The target is the bacterial small ribosomal subunit protein uS10.

Target sequence: MTEQKAKSSKTSSEEAKKQKELTEIKIKLKSYDSRLLDQSVKKIFEIVKETGSKFCGPIPLPTKKEVFTIIRSPHVDKASREQFERRTHKRLIIIKNLKNETIQKLKRFVIPSGVELRIYL

Starting nanobody (VHH), numbered sequentially along the chain: QVQLQESGGGLVQAGGSLRLSCAASGSSISNYNMGWYRQAPGKEREFVAAILINGDTYYRDSVKGRFTISRDNAKNTVYLQMNSLKPEDTAVYYCAASSSSGGGYSEYWGQGTQVTVSS

This is the structural model for those sequences.
Amino acid sequence: MTEQKAKSSKTSSEEAKKQKELTEIKIKLKSYDSRLLDQSVKKIFEIVKETGSKFCGPIPLPTKKEVFTIIRSPHVDKASREQFERRTHKRLIIIKNLKNETIQKLKRFVIPSGVELRIYL
Amino acid sequence: QVQLQESGGGLVQAGGSLRLSCAASGSSISNYNMGWYRQAPGKEREFVAAILINGDTYYRDSVKGRFTISRDNAKNTVYLQMNSLKPEDTAVYYCAASSSSGGGYSEYWGQGTQVTVSS
């Protein structure tokens, strides 16, 4: 489990890829609210720990920042302008040695409103 | 709490190699999940590679076999060895450290180093 994946990719590639897909998943979480995001990561950690799978991460993914400018006066100037920003926070979790019990509990996990979760093989 | 400084970027021909360094100060890198990210002009920043506290490594699919992340705890430095470089690897490369110990999630970023791969 401590080996570089680059080395393993040079061996009998089809069996290595198939075994990785059966025992490892990646979960990307997004939210506008970093506290909800981190609470969700903590809940997933607890599920993984309870079920005996290996929790890796969390790894930050770059925050997306969106800036919106609203003009509140018919006389456009800097003093009458307001700026609002929205930040999308992202985390990547990797679950290794994936147990079937982990899958079952993750399927029943209720994601808080405002958190988006996507699972990758 | 930890400060990160990238170096080693530059201009290189396709097929060439570069080694990026990320020197940390203020805290030991052994306490952090360490990663490399990159951002090309007009594109979103993307994950490149990570080395976790336990030593496990992860790579973006497009760099597997070409890039190697490593760390030297004694020098408090993380490296990215980039071989067989392609023009699509052109980007600003950022080092990041993350931890969820001590009662909260924290992340720290460097300022970036430019890598340009000419065809």

All structures and outcomes described here are computed predictions, and none rests on a binding measurement.

## Variant 1: Y58D

This swap replaces a tyrosine in the binder's CDR2 with aspartate. The starting design has no reliably modelled position on the target, so Y58 has no assignable contacts. If Y58D were made, predicted binding would probably be about the same. D58 forms a salt bridge with target K26 and lies against I94, but these contacts bring no evident advantage, and the starting sequence remains the working design.

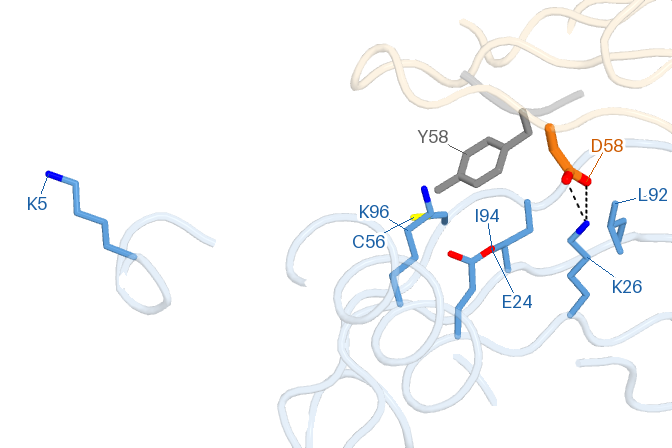
Y58D near target K26, L92 and I94, with the old side chain in gray, the new one in orange and target residues in blue. In every panel, a dashed line is a polar contact in that particular model; the text follows the consensus of the predictions, so the two can differ.

## Variant 2: L52Y

Binder L52, also in CDR2 and likewise without assignable contacts, becomes tyrosine. The predicted consequence is that binding improves greatly. Y52 rests against target C56, G57, I59 and I94. A broad aromatic ring plausibly covers this largely nonpolar patch better than leucine does, especially where glycine leaves the backbone accessible. The L52Y variant becomes the working design.

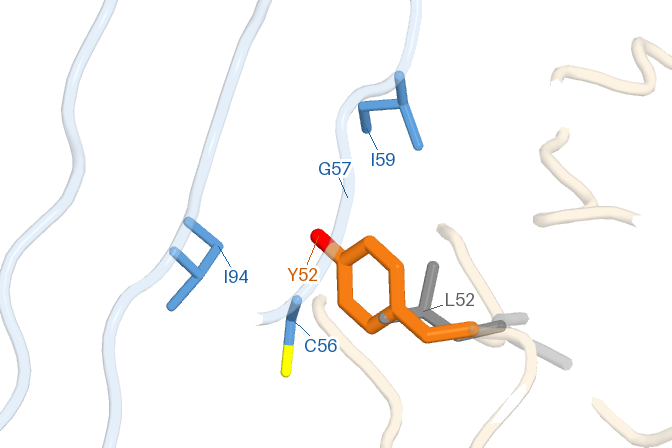
L52Y beside target C56, G57, I59 and I94.

## Variant 3: N33D

In CDR1, binder N33 hydrogen-bonds to the backbone of target G57 and P58 and sits against G57 and I59. There is reason to expect that N33D makes binding much weaker. The nanobody can no longer be placed with confidence. Aspartate keeps the shape of asparagine but lacks its amide hydrogens, so the likely cost is a lost donor and a negative charge near backbone carbonyls.

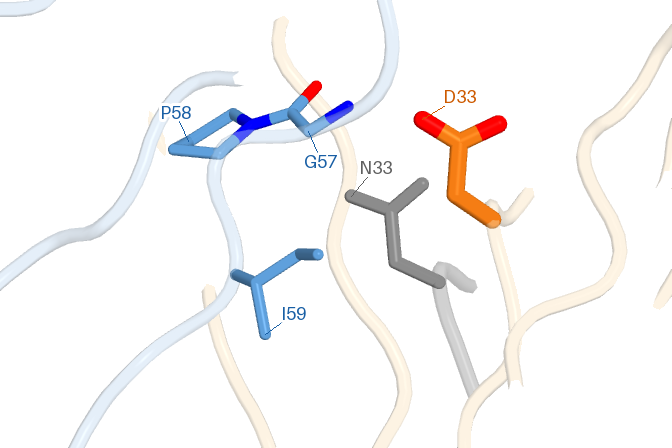
N33D with target G57, P58 and I59.

## Variant 4: N33I

Isoleucine takes the place of the same asparagine, putting a branched hydrocarbon where the amide meets the target backbone. If N33I is introduced, binding is predicted to weaken sharply. No dependable complex emerges, which suggests that nonpolar contact with target I59 cannot substitute for the hydrogen bonds.

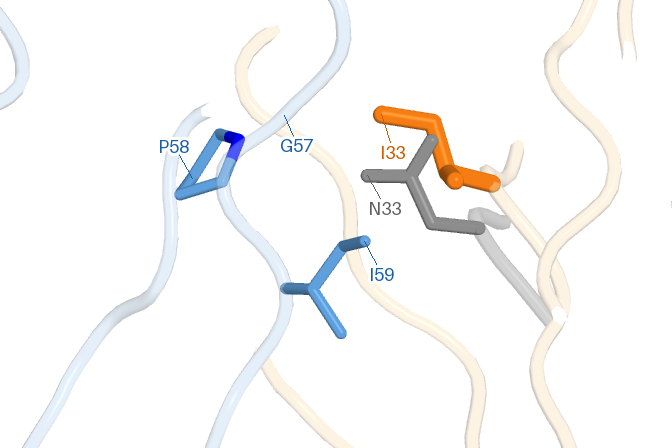
N33I alongside target G57, P58 and I59.

## Variant 5: S98V

Binder S98, in CDR3, hydrogen-bonds to the backbone of target P58. In the prediction, S98V strongly disfavors binding. The binder's position becomes uncertain, and serine is kept. Valine both removes the hydroxyl and adds bulk, and either change could be responsible.

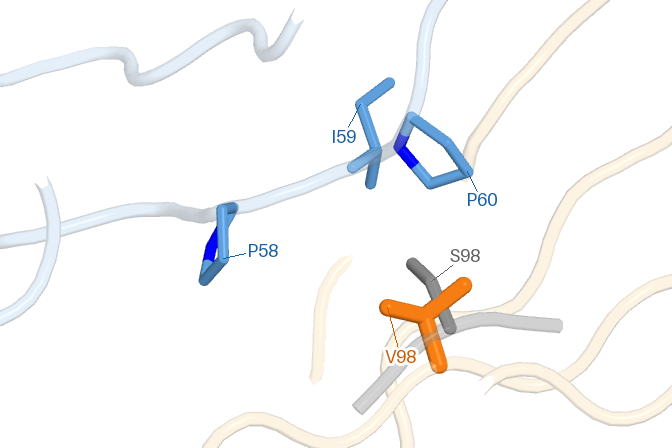
S98V near target P58, I59 and P60.

## Variant 6: S98M

Here the serine that bonds to target P58 gives way to a long, flexible methionine. The S98M variant looks, as modelled, like a far worse binder than the working design. It too lacks a well-defined binding mode. Since methionine is unbranched, branching alone is unlikely to explain the valine result.

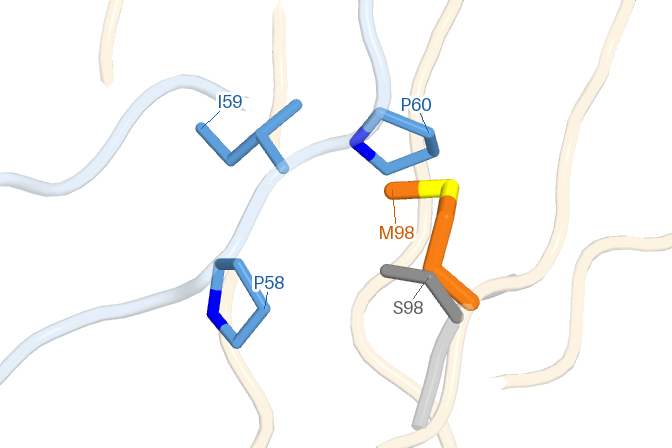
S98M beside target P58, I59 and P60.

## Variant 7: E107M

Binder E107, further along CDR3, lies against target P60. If E107M were made, computed binding would probably be severely compromised. The variant has no convincing placement, so glutamate stays. The proline contact does not explain this loss, since methionine could supply similar packing.

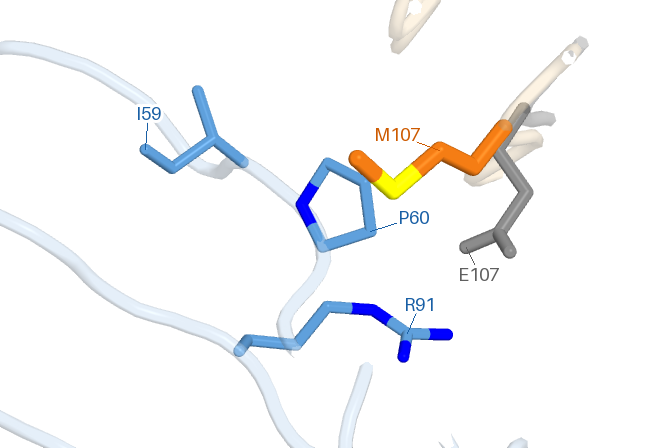
E107M laid onto the working design's pose, with target I59, P60 and R91.

## Variant 8: D56I

Binder D56, in CDR2, forms a salt bridge with target K54. For D56I, the prediction is that binding holds. Isoleucine touches target K54, C56 and K96, and this packing may offset the lost charge pair. With no clear gain, the working design retains aspartate.

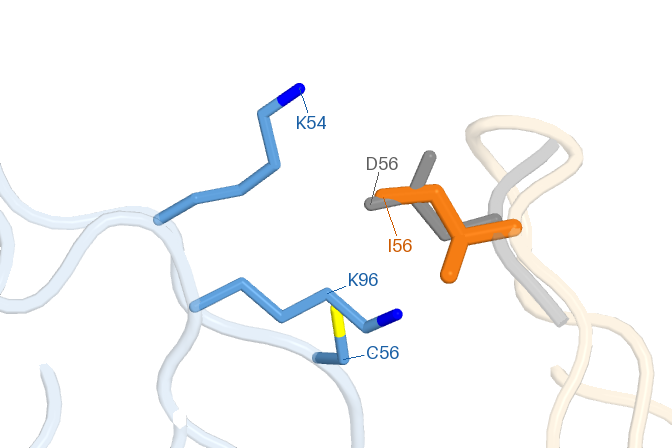
D56I among target K54, C56 and K96.

## Variant 9: N33F

This swap puts an aromatic ring in place of the binder amide that bonds to target G57 and P58. N33F is expected to make binding much weaker. The modelled complex becomes unreliable. Phenylalanine cannot donate those hydrogen bonds, and its size may also crowd the target backbone.

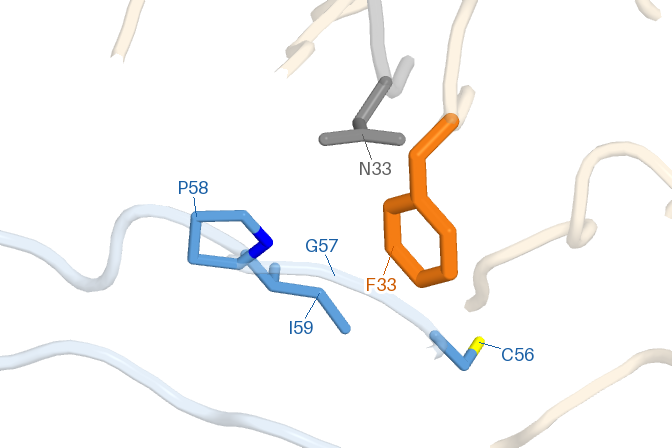
N33F with target C56, G57, P58 and I59.

## Variant 10: Y52T

Binder Y52 covers target C56, G57, I59 and I94. If Y52T is introduced, modelled binding will weaken. Threonine makes no lasting contact with the target. Binder A50 now meets target I59, but binder N33 loses its hydrogen bond to target P58, and binder Y58 parts from target L92. The ring, which is retained, thus seems both to fill its own patch and to keep neighboring contacts aligned.

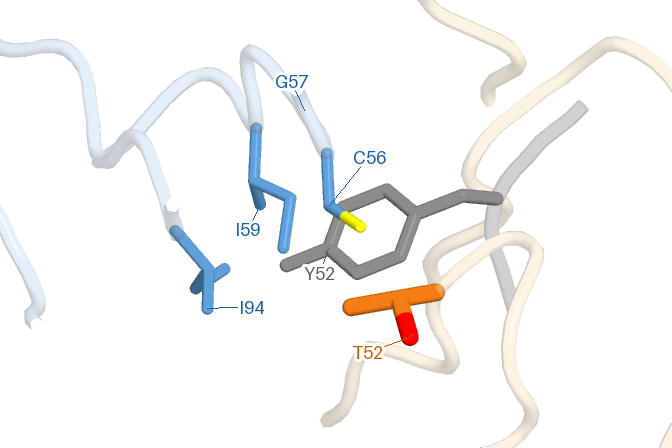
Y52T near target C56, G57, I59 and I94.

## Variant 11: Y58K

In the working design, binder Y58 lies across target K26, L92 and I94. The Y58K variant looks like a far worse binder in the prediction. No trustworthy arrangement of the chains remains. A plausible cause is the positive charge brought next to target K26 and an otherwise hydrophobic surface.

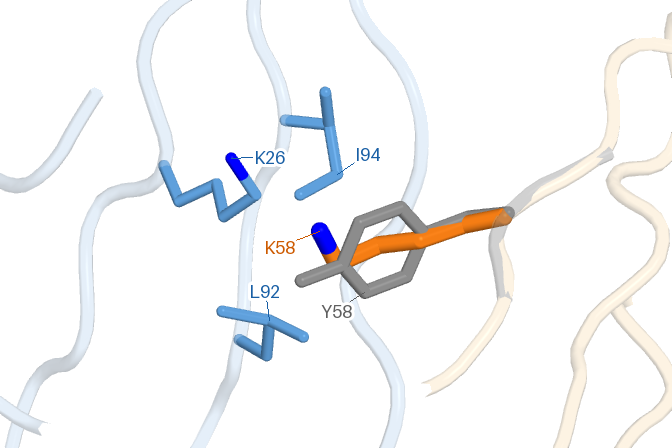
Y58K superimposed on the working design's pose, with target K26, L92 and I94.

## Variant 12: N33T

Threonine offers a hydroxyl in place of the binder amide that reaches the backbone of target G57 and P58. If N33T were made, predicted binding would probably suffer greatly. The binder again has no settled position. Polarity alone appears insufficient: together with the other swaps here, this points to a need for the particular reach and donor geometry of asparagine.

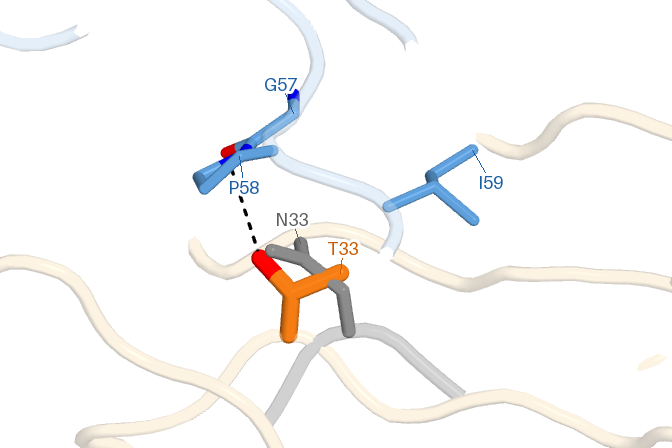
N33T beside target G57, P58 and I59.

## Variant 13: N54G

Binder N54, in CDR2, only grazes target K54 and C56, and N54G removes its side chain. The computed consequence is that binding improves. G54 has no persistent target contact, so direct interactions do not account for the gain. Glycine may let the loop turn with less strain. The working design now carries L52Y+N54G.

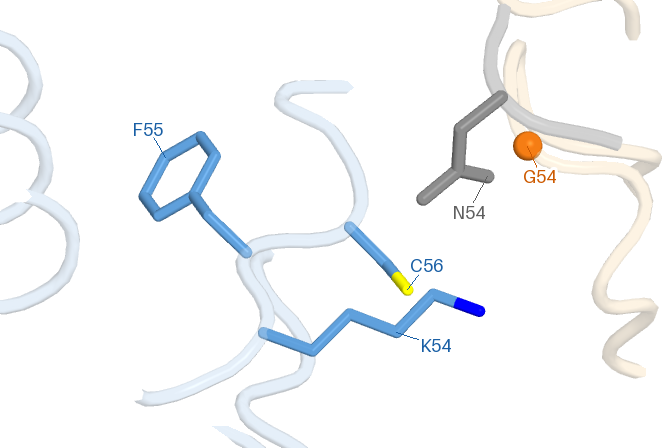
N54G near target K54, F55 and C56.

## Variant 14: S98L

Leucine replaces binder S98, the hydrogen-bond partner of the target P58 backbone. There is reason to expect that S98L makes binding far weaker than in the new working design. As with valine and methionine, the complex cannot be modelled confidently. All three are larger than serine and lack its hydroxyl, so crowding and loss of the bond cannot be separated.

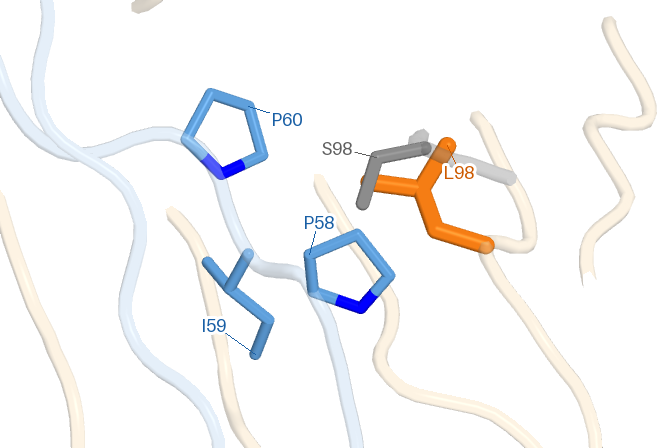
S98L with target P58, I59 and P60.

## Variant 15: Y58L

Binder Y58, which contacts target K26, L92 and I94, is exchanged for leucine. If Y58L is introduced, binding is predicted to stay about the same. L58 keeps only the contact with I94, suggesting that a smaller nonpolar group suffices here and that the ring is dispensable. The swap is not carried forward.

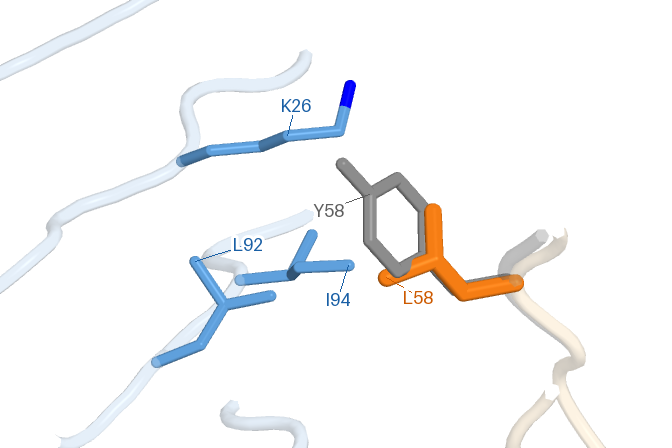
Y58L alongside target K26, L92 and I94.

## Variant 16: Y52F

This swap removes the hydroxyl from the binder ring that rests on target C56, G57, I59 and I94. As modelled, Y52F favors binding. F52 keeps the same partners, while binder framework residue E44 gains a contact with target K64. The patch may prefer a wholly nonpolar ring, though the new framework contact could also contribute. The swap is kept.

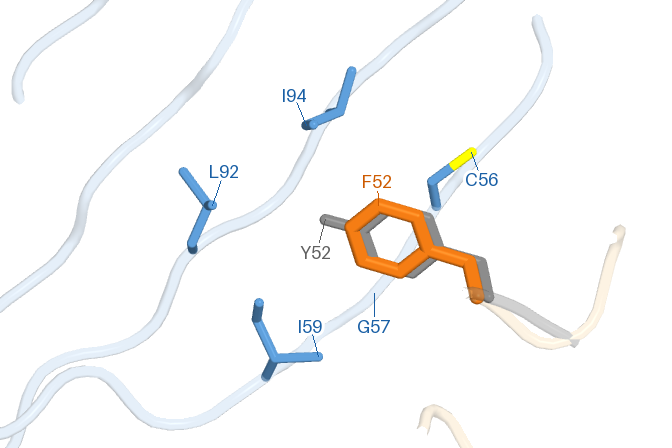
Y52F with target C56, G57, I59, L92 and I94.

## The final design and the target's preferences

The best design of the series is L52F+N54G relative to the start. It is predicted to bind far better than the starting nanobody, and its interface is modelled with confidence.

Final sequence: QVQLQESGGGLVQAGGSLRLSCAASGSSISNYNMGWYRQAPGKEREFVAAIFIGGDTYYRDSVKGRFTISRDNAKNTVYLQMNSLKPEDTAVYYCAASSSSGGGYSEYWGQGTQVTVSS

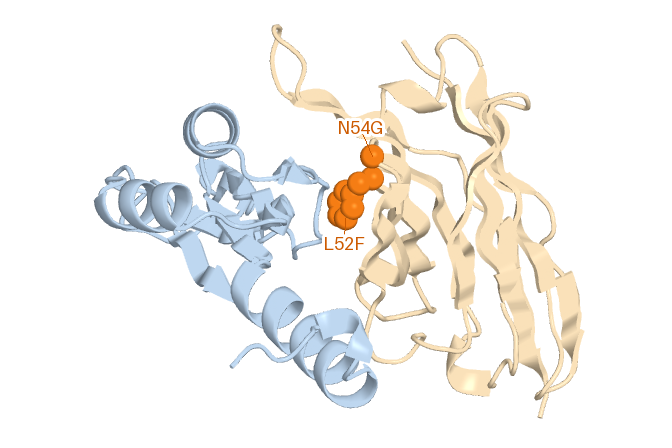
The whole final complex, with the target in pale blue, the binder in pale orange and the changes L52F+N54G as orange spheres.

The predictions favor a binder that combines nonpolar packing with backbone hydrogen bonds along the target loop from G57 to P62. Binder position 52 is best served by an aromatic ring over target C56, G57, I59 and I94, with phenylalanine ahead of tyrosine, and leucine and threonine behind both. Binder N33 and S98 supply hydrogen bonds to the loop backbone and are best left as asparagine and serine. Glutamate is preferred to methionine at binder position 107, and glycine to asparagine at 54, although the contacts explain neither preference.

Other binder residues complete the modelled interface but are not varied, so their requirements remain open. Framework residues Y37, R45, F47 and W109 line target I59, P60 and P62, with Y37 hydrogen-bonding to the P60 backbone, and binder E44 meets target K64. In CDR3, S100 and Y105 touch target P58, and Y105 also reaches target D38 and R91.

The predictions allow more latitude at binder position 56, which accepts aspartate or isoleucine, and at 58, which accepts tyrosine or leucine. Aspartate at 58 is examined only in the starting background, where it changes little. They argue against lysine at 58, loss of the ring at 52, larger nonpolar side chains at 98, and any of the tested replacements for the amide at 33.